A minibinder against a DUF4102 domain-containing protein

The target was a DUF4102 domain-containing protein from Gammaproteobacteria, and the sequence used may represent one domain of it.

Target sequence: MYIDHDCVEWVKGLYSNPSNSSSTELEVSDTEIIGLKNLSGKTGNKRFLLRYKFNTRKCSITIGRFPDIDINQARKVVRKYKGMIADGIEPKV

The site had two chemically different parts. The target's N-terminal loop and helical region offered mostly nonpolar side chains, while the neighbouring strands and loops were rich in lysine and arginine. The binder was a three-helix miniprotein of 67 residues.

Starting binder sequence: SSEDDLAEAIELMEWTQEDIKENGGKVTEDDIEFLKEKIAEKSGEAAELLKEFLEKLEKAYEEEKNS

Computed backbone of the complex, before any changes:
Amino acid sequence: MYIDHDCVEWVKGLYSNPSNSSSTELEVSDTEIIGLKNLSGKTGNKRFLLRYKFNTRKCSITIGRFPDIDINQARKVVRKYKGMIADGIEPKV
Amino acid sequence: SSEDDLAEAIELMEWTQEDIKENGGKVTEDDIEFLKEKIAEKSGEAAELLKEFLEKLEKAYEEEKNS
């Protein structure tokens, strides 16, 4: 049996609260770099994360925190990590 | 921080749902093992949410196996 709409709606229901409706701030994909995500907590704590797959395994790595680094700095780090992944080297922090 | 863990838990659940959708709606053993690994890395509310999500995935997996 496939995972159904009820499971999907459950996750969306937890974080689609209209009174906290900066839902675009919970996870926002960067339009320039595939896999770069901006994660926000409810208190506005923000950080950059790269989603990637390595040997078919889902992996993620924290790039840094806003405002310690900005989006341009995060993109530079991600470009470096993607080069490593292309060479078969898993990035580690 | 527990806030970081929560934000990551939500992103991981969304990513897993995307993978399941791309796999024809079928939950795999890899999905289950990935979540178990992430639950061990997290604490508090984040770990509890991931456990609830894992229970739903395990039910879906078991239903297919037993039908």

The binder's first helix spanned both parts. Its L6, I10, M13 and I20 lay along target Y15, V11 and I3, while its acidic residues paired with target R47, R51, K53, K58 and R65. The second helix reached target K58, and the third covered target C7, W10 and L14.

All structures and effects on binding described here were computed from models of the complex, not measured. Each variant was made from and compared with the baseline, the best design up to that point.

1. The mutation E64Q removed the charge from a third-helix glutamate that rested against target M1. Predicted binding was essentially unchanged, and the starting design remained the baseline. The glutamine made no lasting contact with the target, which suggested that the contact with M1 had contributed little.

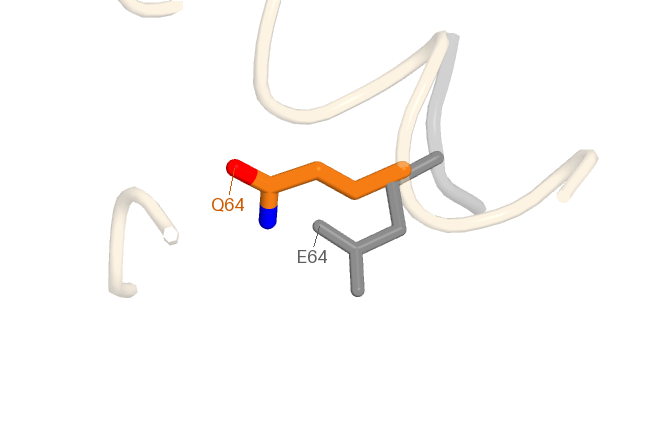
Binder mutation E64Q, with the old binder laid onto the new pose, the old side chain gray and the new one orange; target residues, blue in close-ups, are too distant to be drawn here. In every panel, a dashed line is a polar contact in that particular model; the text follows the consensus of the predictions, so the two can differ.

2. E11S and E52R were made together. Binder E11, in the first helix, formed a salt bridge with target R51 and touched L39 and the like-charged E27, while binder E52, in the third, lay against target W10. The variant was predicted to bind about as well as the baseline and was not kept. Serine hydrogen-bonded to target E27 and R51, perhaps compensating for the lost salt bridge, and arginine found no steady partner.

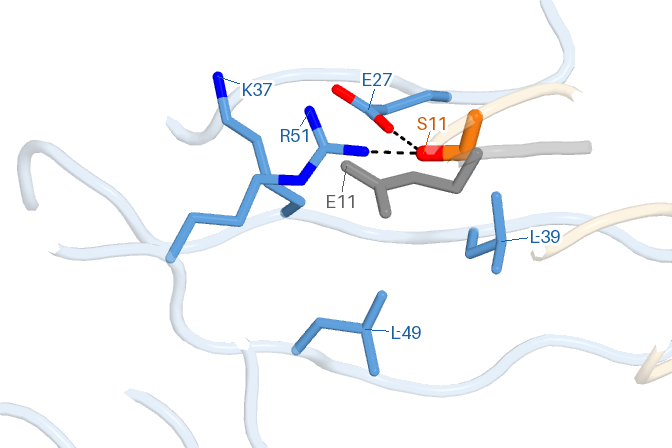
Binder mutation E11S with target E27, K37, L39, L49 and R51.

3. M13F enlarged a first-helix residue that touched target V11, and K26V altered a loop residue that grazed target Y2. Predicted binding stayed level, so the baseline stood. Phenylalanine reached target C7 as well as V11, but binder Q17 lost its contact with target V8. The nonpolar patch apparently had room for a ring without clearly rewarding it.

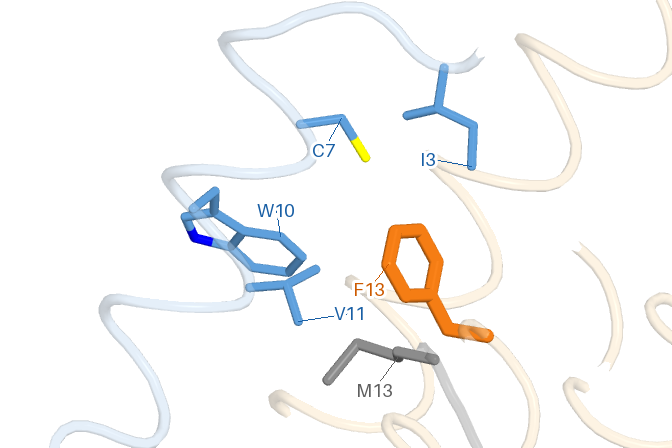
Binder mutation M13F with target I3, C7, W10 and V11.

4. E14L put leucine in place of a first-helix glutamate that sat near the negative charge of target E27. This variant was expected to be a weaker binder and was dropped. It could not be placed reliably on the target, so no contacts explained the loss. Removing the apparent repulsion was not sufficient, possibly because the position needed a polar side chain.

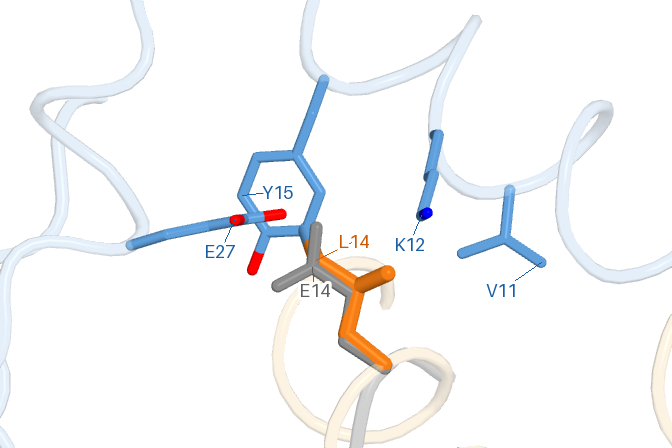
Binder mutation E14L with target V11, K12, Y15 and E27.

5. E8T, M13E and D19K all fell in the first helix. Binder E8 had paired with target R47, M13 had touched target V11, and D19 had paired with target K53 and K58. Predicted binding was weaker, and the baseline was retained. The modelled arrangement was uncertain, but each mutation had a plausible cost: a lost salt bridge, a charge on a nonpolar patch, or a lysine facing other lysines.

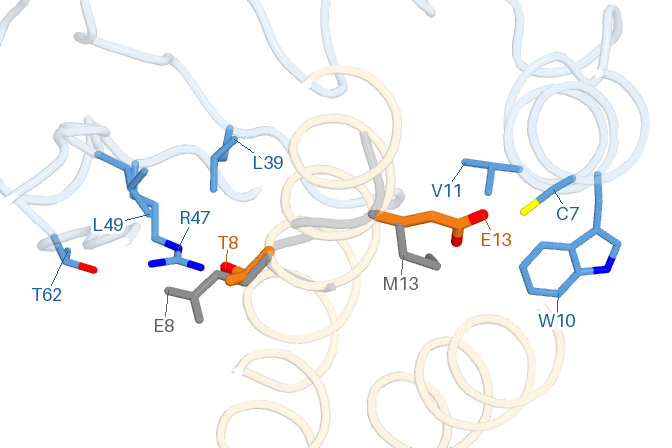
Binder mutations E8T and M13E, laid onto the earlier design's pose, with target residues including W10, V11, L39 and R47.

6. I10L changed the branching of a first-helix side chain lying on target Y15, and K26W replaced the loop lysine near target Y2. The pair was predicted to bind worse and was discarded. No dependable binding geometry emerged, leaving it unclear whether the reshaped contact or the bulky loop residue was responsible.

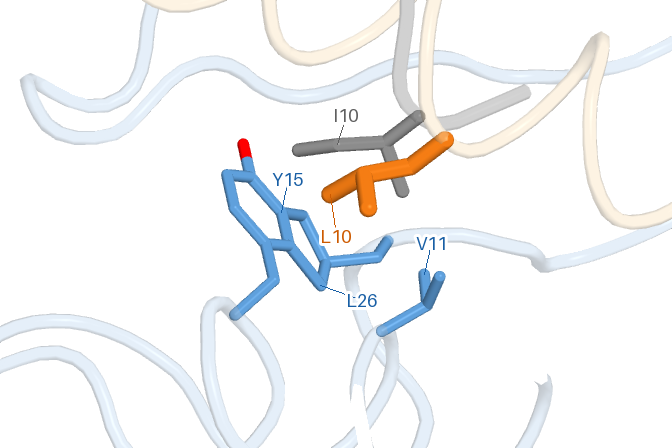
Binder mutation I10L with target V11, Y15 and L26.

7. E8N and E11R replaced the glutamates that formed salt bridges with target R47 and R51, respectively. The result was expected to be a weaker binder, and neither mutation was carried forward. Its position on the target was poorly defined. As in variant 5, the first helix had lost acids and gained a positive charge, which probably suited the basic strands badly.

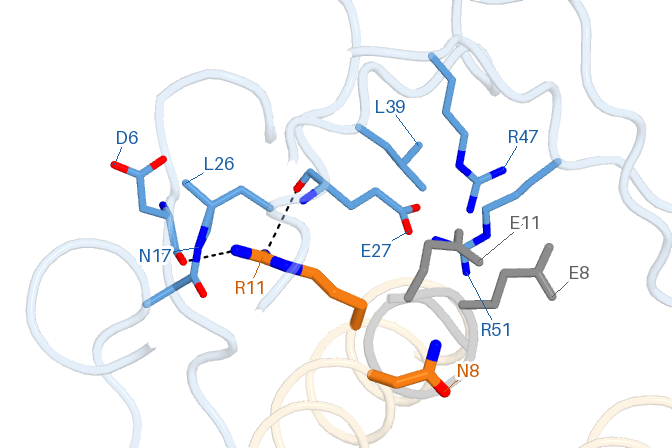
Binder mutations E11R and E8N with target residues including E27, L39, R47 and R51.

8. E11G removed the side chain that met target E27, L39 and R51, and E52R again replaced the glutamate on target W10. There was no appreciable change in predicted binding, and the baseline stayed. Glycine hydrogen-bonded to target R51 through its backbone, while arginine only brushed W10. Together with variant 2, this implied that the salt bridge from binder E11 was dispensable.

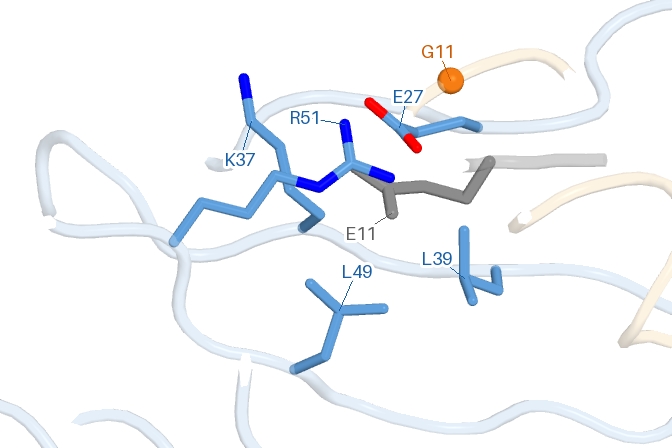
Binder mutation E11G with target E27, K37, L39, L49 and R51.

9. E11D, W15F and Q17L were combined in the first helix. Binder E11 had paired with target R51, W15 had spread across target R51, Y52, K53, K58 and C59, and Q17 had touched target V8. The variant was predicted to bind much like the baseline and was set aside. Aspartate kept the salt bridge, phenylalanine covered only target R51 and K58, and leucine reached target V8 and V11. Gains and losses may have cancelled.

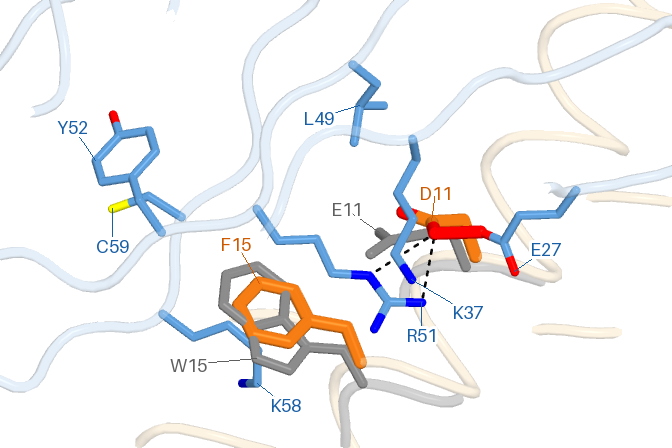
Binder mutations E11D and W15F with target residues including E27, R51, Y52, K58 and C59.

10. G24M, G25F and V27I enlarged the loop after the first helix. Both glycines had lightly touched target Y2, G25 had also grazed target I3, and V27 had no regular partner. Predicted binding was weaker, so the original loop was kept. The complex was too uncertain for contacts to be assigned. Glycine permits turns that other residues adopt poorly, and its replacement may have strained the loop.

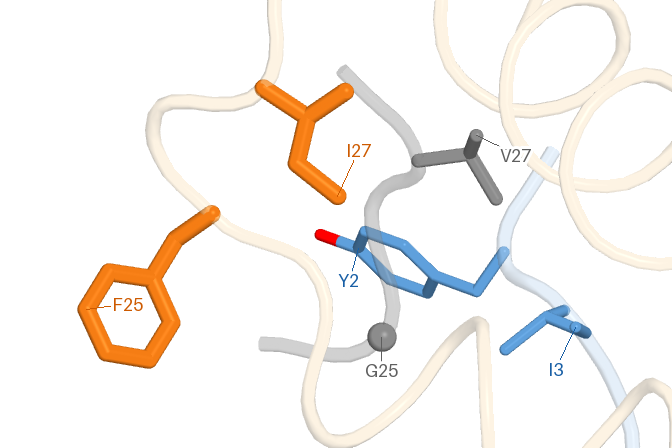
Binder mutations V27I and G25F, laid onto the earlier design's pose, with target Y2 and I3.

11. E14K reversed the charge of the binder glutamate near target E27. This single mutation was predicted to bind better and became the baseline. Lysine lay against target Y15, while binder I10 and M13 both gained contact with target L14. Since leucine had fared worse here, the likely advantage was a chain that could rest on the aromatic ring yet end in a positive charge compatible with the nearby acid.

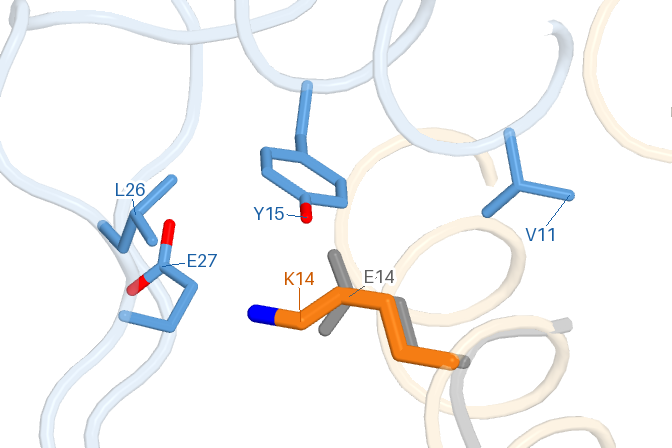
Binder mutation E14K with target V11, Y15, L26 and E27.

12. E3T was paired with G25V. Binder E3, at the start of the first helix, hydrogen-bonded to the target loop at K42 and T43, and G25 now shared a backbone hydrogen bond with target I3. The variant was expected to be a weaker binder and was rejected. Threonine only skimmed target G41 and K42, and valine leaned on target Y2. Either the lost carboxylate hydrogen bonds or the lost glycine could have accounted for the decline.

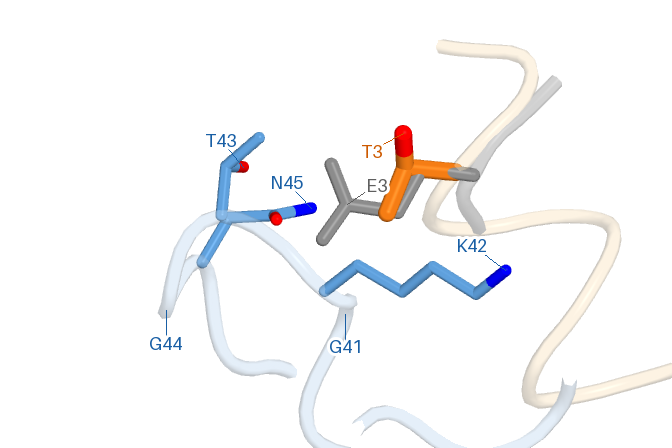
Binder mutation E3T with target G41, K42, T43, G44 and N45.

13. E3D shortened the acid bound to target K42 and T43, L12E replaced a first-helix leucine that scarcely reached target S60, and E52R changed the residue on target W10. Predicted binding was stronger, and all three entered the baseline. Aspartate kept hydrogen bonds to the target loop, the new glutamate hydrogen-bonded to target S60, and arginine lay on W10. E52R had appeared earlier without benefit, which pointed toward the first-helix mutations, although none was isolated.

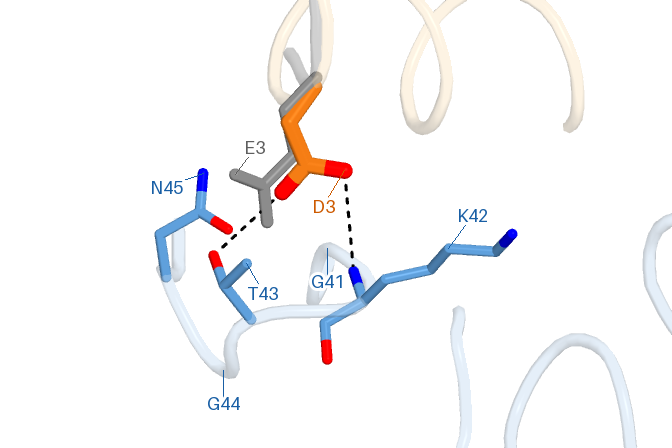
Binder mutation E3D with target G41, K42, T43, G44 and N45.

14. Q17L and E64Q were made together. In this baseline, binder Q17 touched target V11 and binder E64 hydrogen-bonded to target Y2. The variant was expected to be a stronger binder and was adopted. Leucine covered target V8 and V11, and glutamine settled against target M1. A better nonpolar match to the valines was a reasonable explanation, but it seemed to depend on context, since each mutation had appeared before in a variant with unchanged predicted binding.

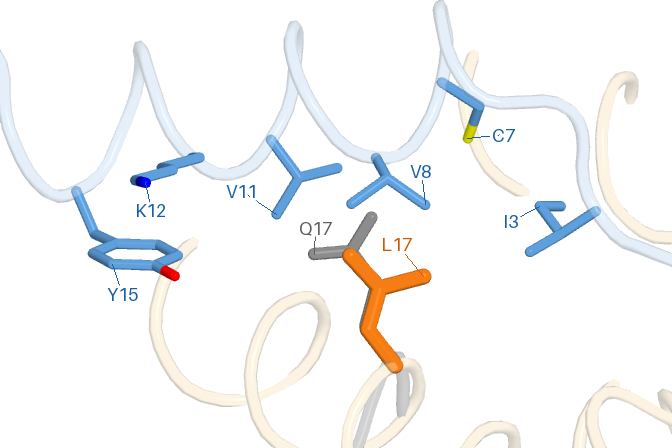
Binder mutation Q17L with target I3, C7, V8, V11, K12 and Y15.

15. D3E, E11S and L49V spanned both parts of the site. Binder D3 held the target loop from G41 to T43, E11 paired with target R51, and the binder's L49, in the third helix, lay on target W10 and L14. The combination was predicted to bind far worse, and the baseline was unchanged. Glutamate kept a hydrogen bond to target T43 but lost those to the loop backbone, serine bonded to target E27 and R51, and valine no longer reached target L14. Glutamate at position 3 and serine at 11 had been tolerated before, so suspicion fell on L49V or on the combined losses.

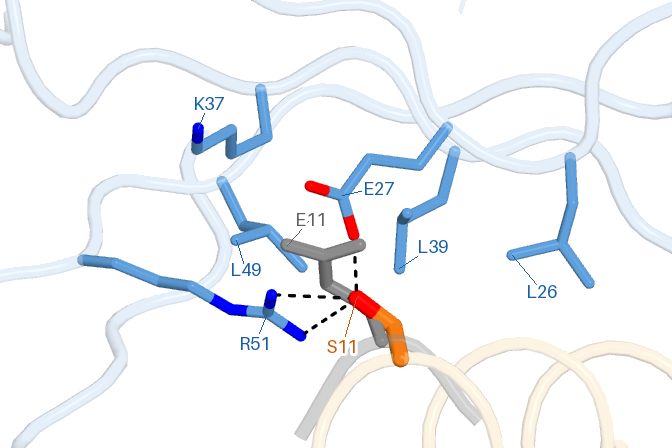
Binder mutation E11S with target L26, E27, K37, L39, L49 and R51.

16. E37W replaced a second-helix glutamate that formed a salt bridge with target K92, and E63A trimmed a third-helix residue in marginal contact with target M1. Predicted binding was weaker, and both were left behind. Tryptophan rested on target C59, and alanine grazed target Y2. The new packing probably did not repay the loss of negative charge beside a basic surface.

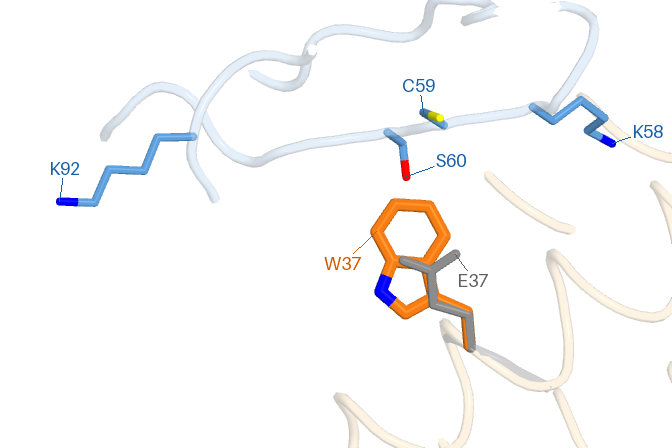
Binder mutation E37W with target K58, C59, S60 and K92.

17. E11S was combined with K21F. Binder E11 still paired with target R51 beside the like-charged E27, whereas K21, near the end of the first helix, had no consistent contact. This variant was predicted to bind better and became the baseline. Serine hydrogen-bonded to target E27 and R51, and phenylalanine reached target M1 and V8. Earlier variants containing E11S had brought no gain, so the extended nonpolar contact was the likelier cause, though K21F was never tested alone.

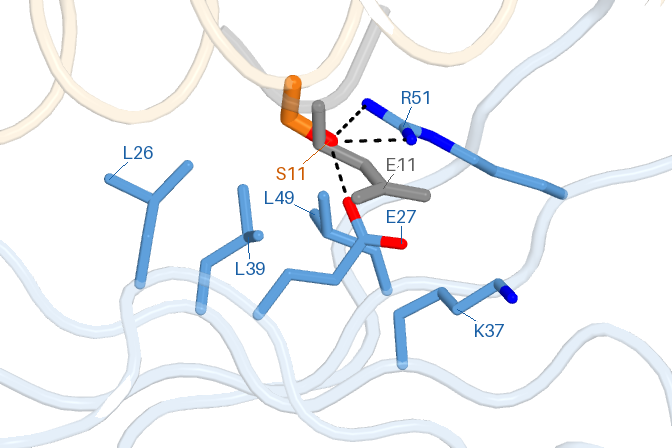
Binder mutation E11S with target L26, E27, K37, L39, L49 and R51.

Variant 17 was the best design overall, carrying E3D, E11S, L12E, E14K, Q17L, K21F, E52R and E64Q. It was predicted to bind far better than the starting design, and its interface was modelled with confidence.

Final binder sequence: SSDDDLAEAISEMKWTLEDIFENGGKVTEDDIEFLKEKIAEKSGEAAELLKRFLEKLEKAYEEQKNS

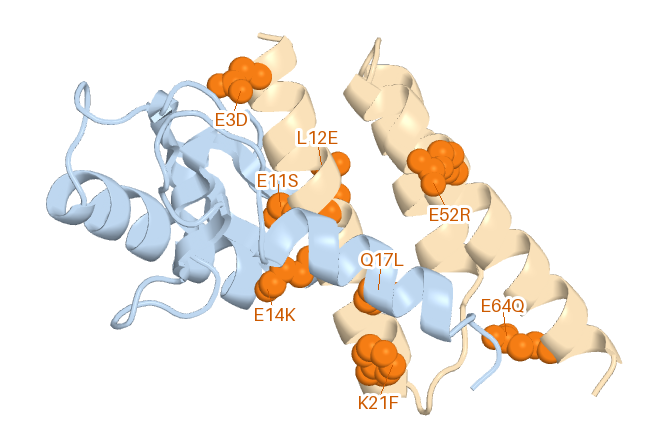
The whole final complex, with the target pale blue, the binder pale orange and the side chains that differ from the start shown as orange spheres.

The predictions favored a binder that matched each part of the site in kind. On the polar side, this meant an acid at binder position 3 to hydrogen-bond with target K42 and T43, and acids at 4, 8, 19 and 31 to meet target R65, R47, K53 and K58. Binder W15 lay broadly across the strands, although phenylalanine was tolerated in one combination. Position 11 accepted small or acidic residues. At position 14, lysine was preferred to glutamate or leucine, and in the final model it both touched target Y15 and formed a salt bridge with target E27.

On the nonpolar side, the favored design placed hydrophobic side chains at binder positions 10, 13, 17, 20 and 21, along the target surface from Y15 to M1, with binder L49 and F53 covering target W10 and its neighbours. Weaker predicted binding accompanied the removal of acids at binder positions 3, 8, 19 or 37, positive charges at 11 or 19, an acid at 13, a shorter side chain at 49, replacement of the loop glycines, and the pairing of I10L with K26W. These cautions came from combined mutations, so they marked patterns to avoid without fixing the cost of any single residue.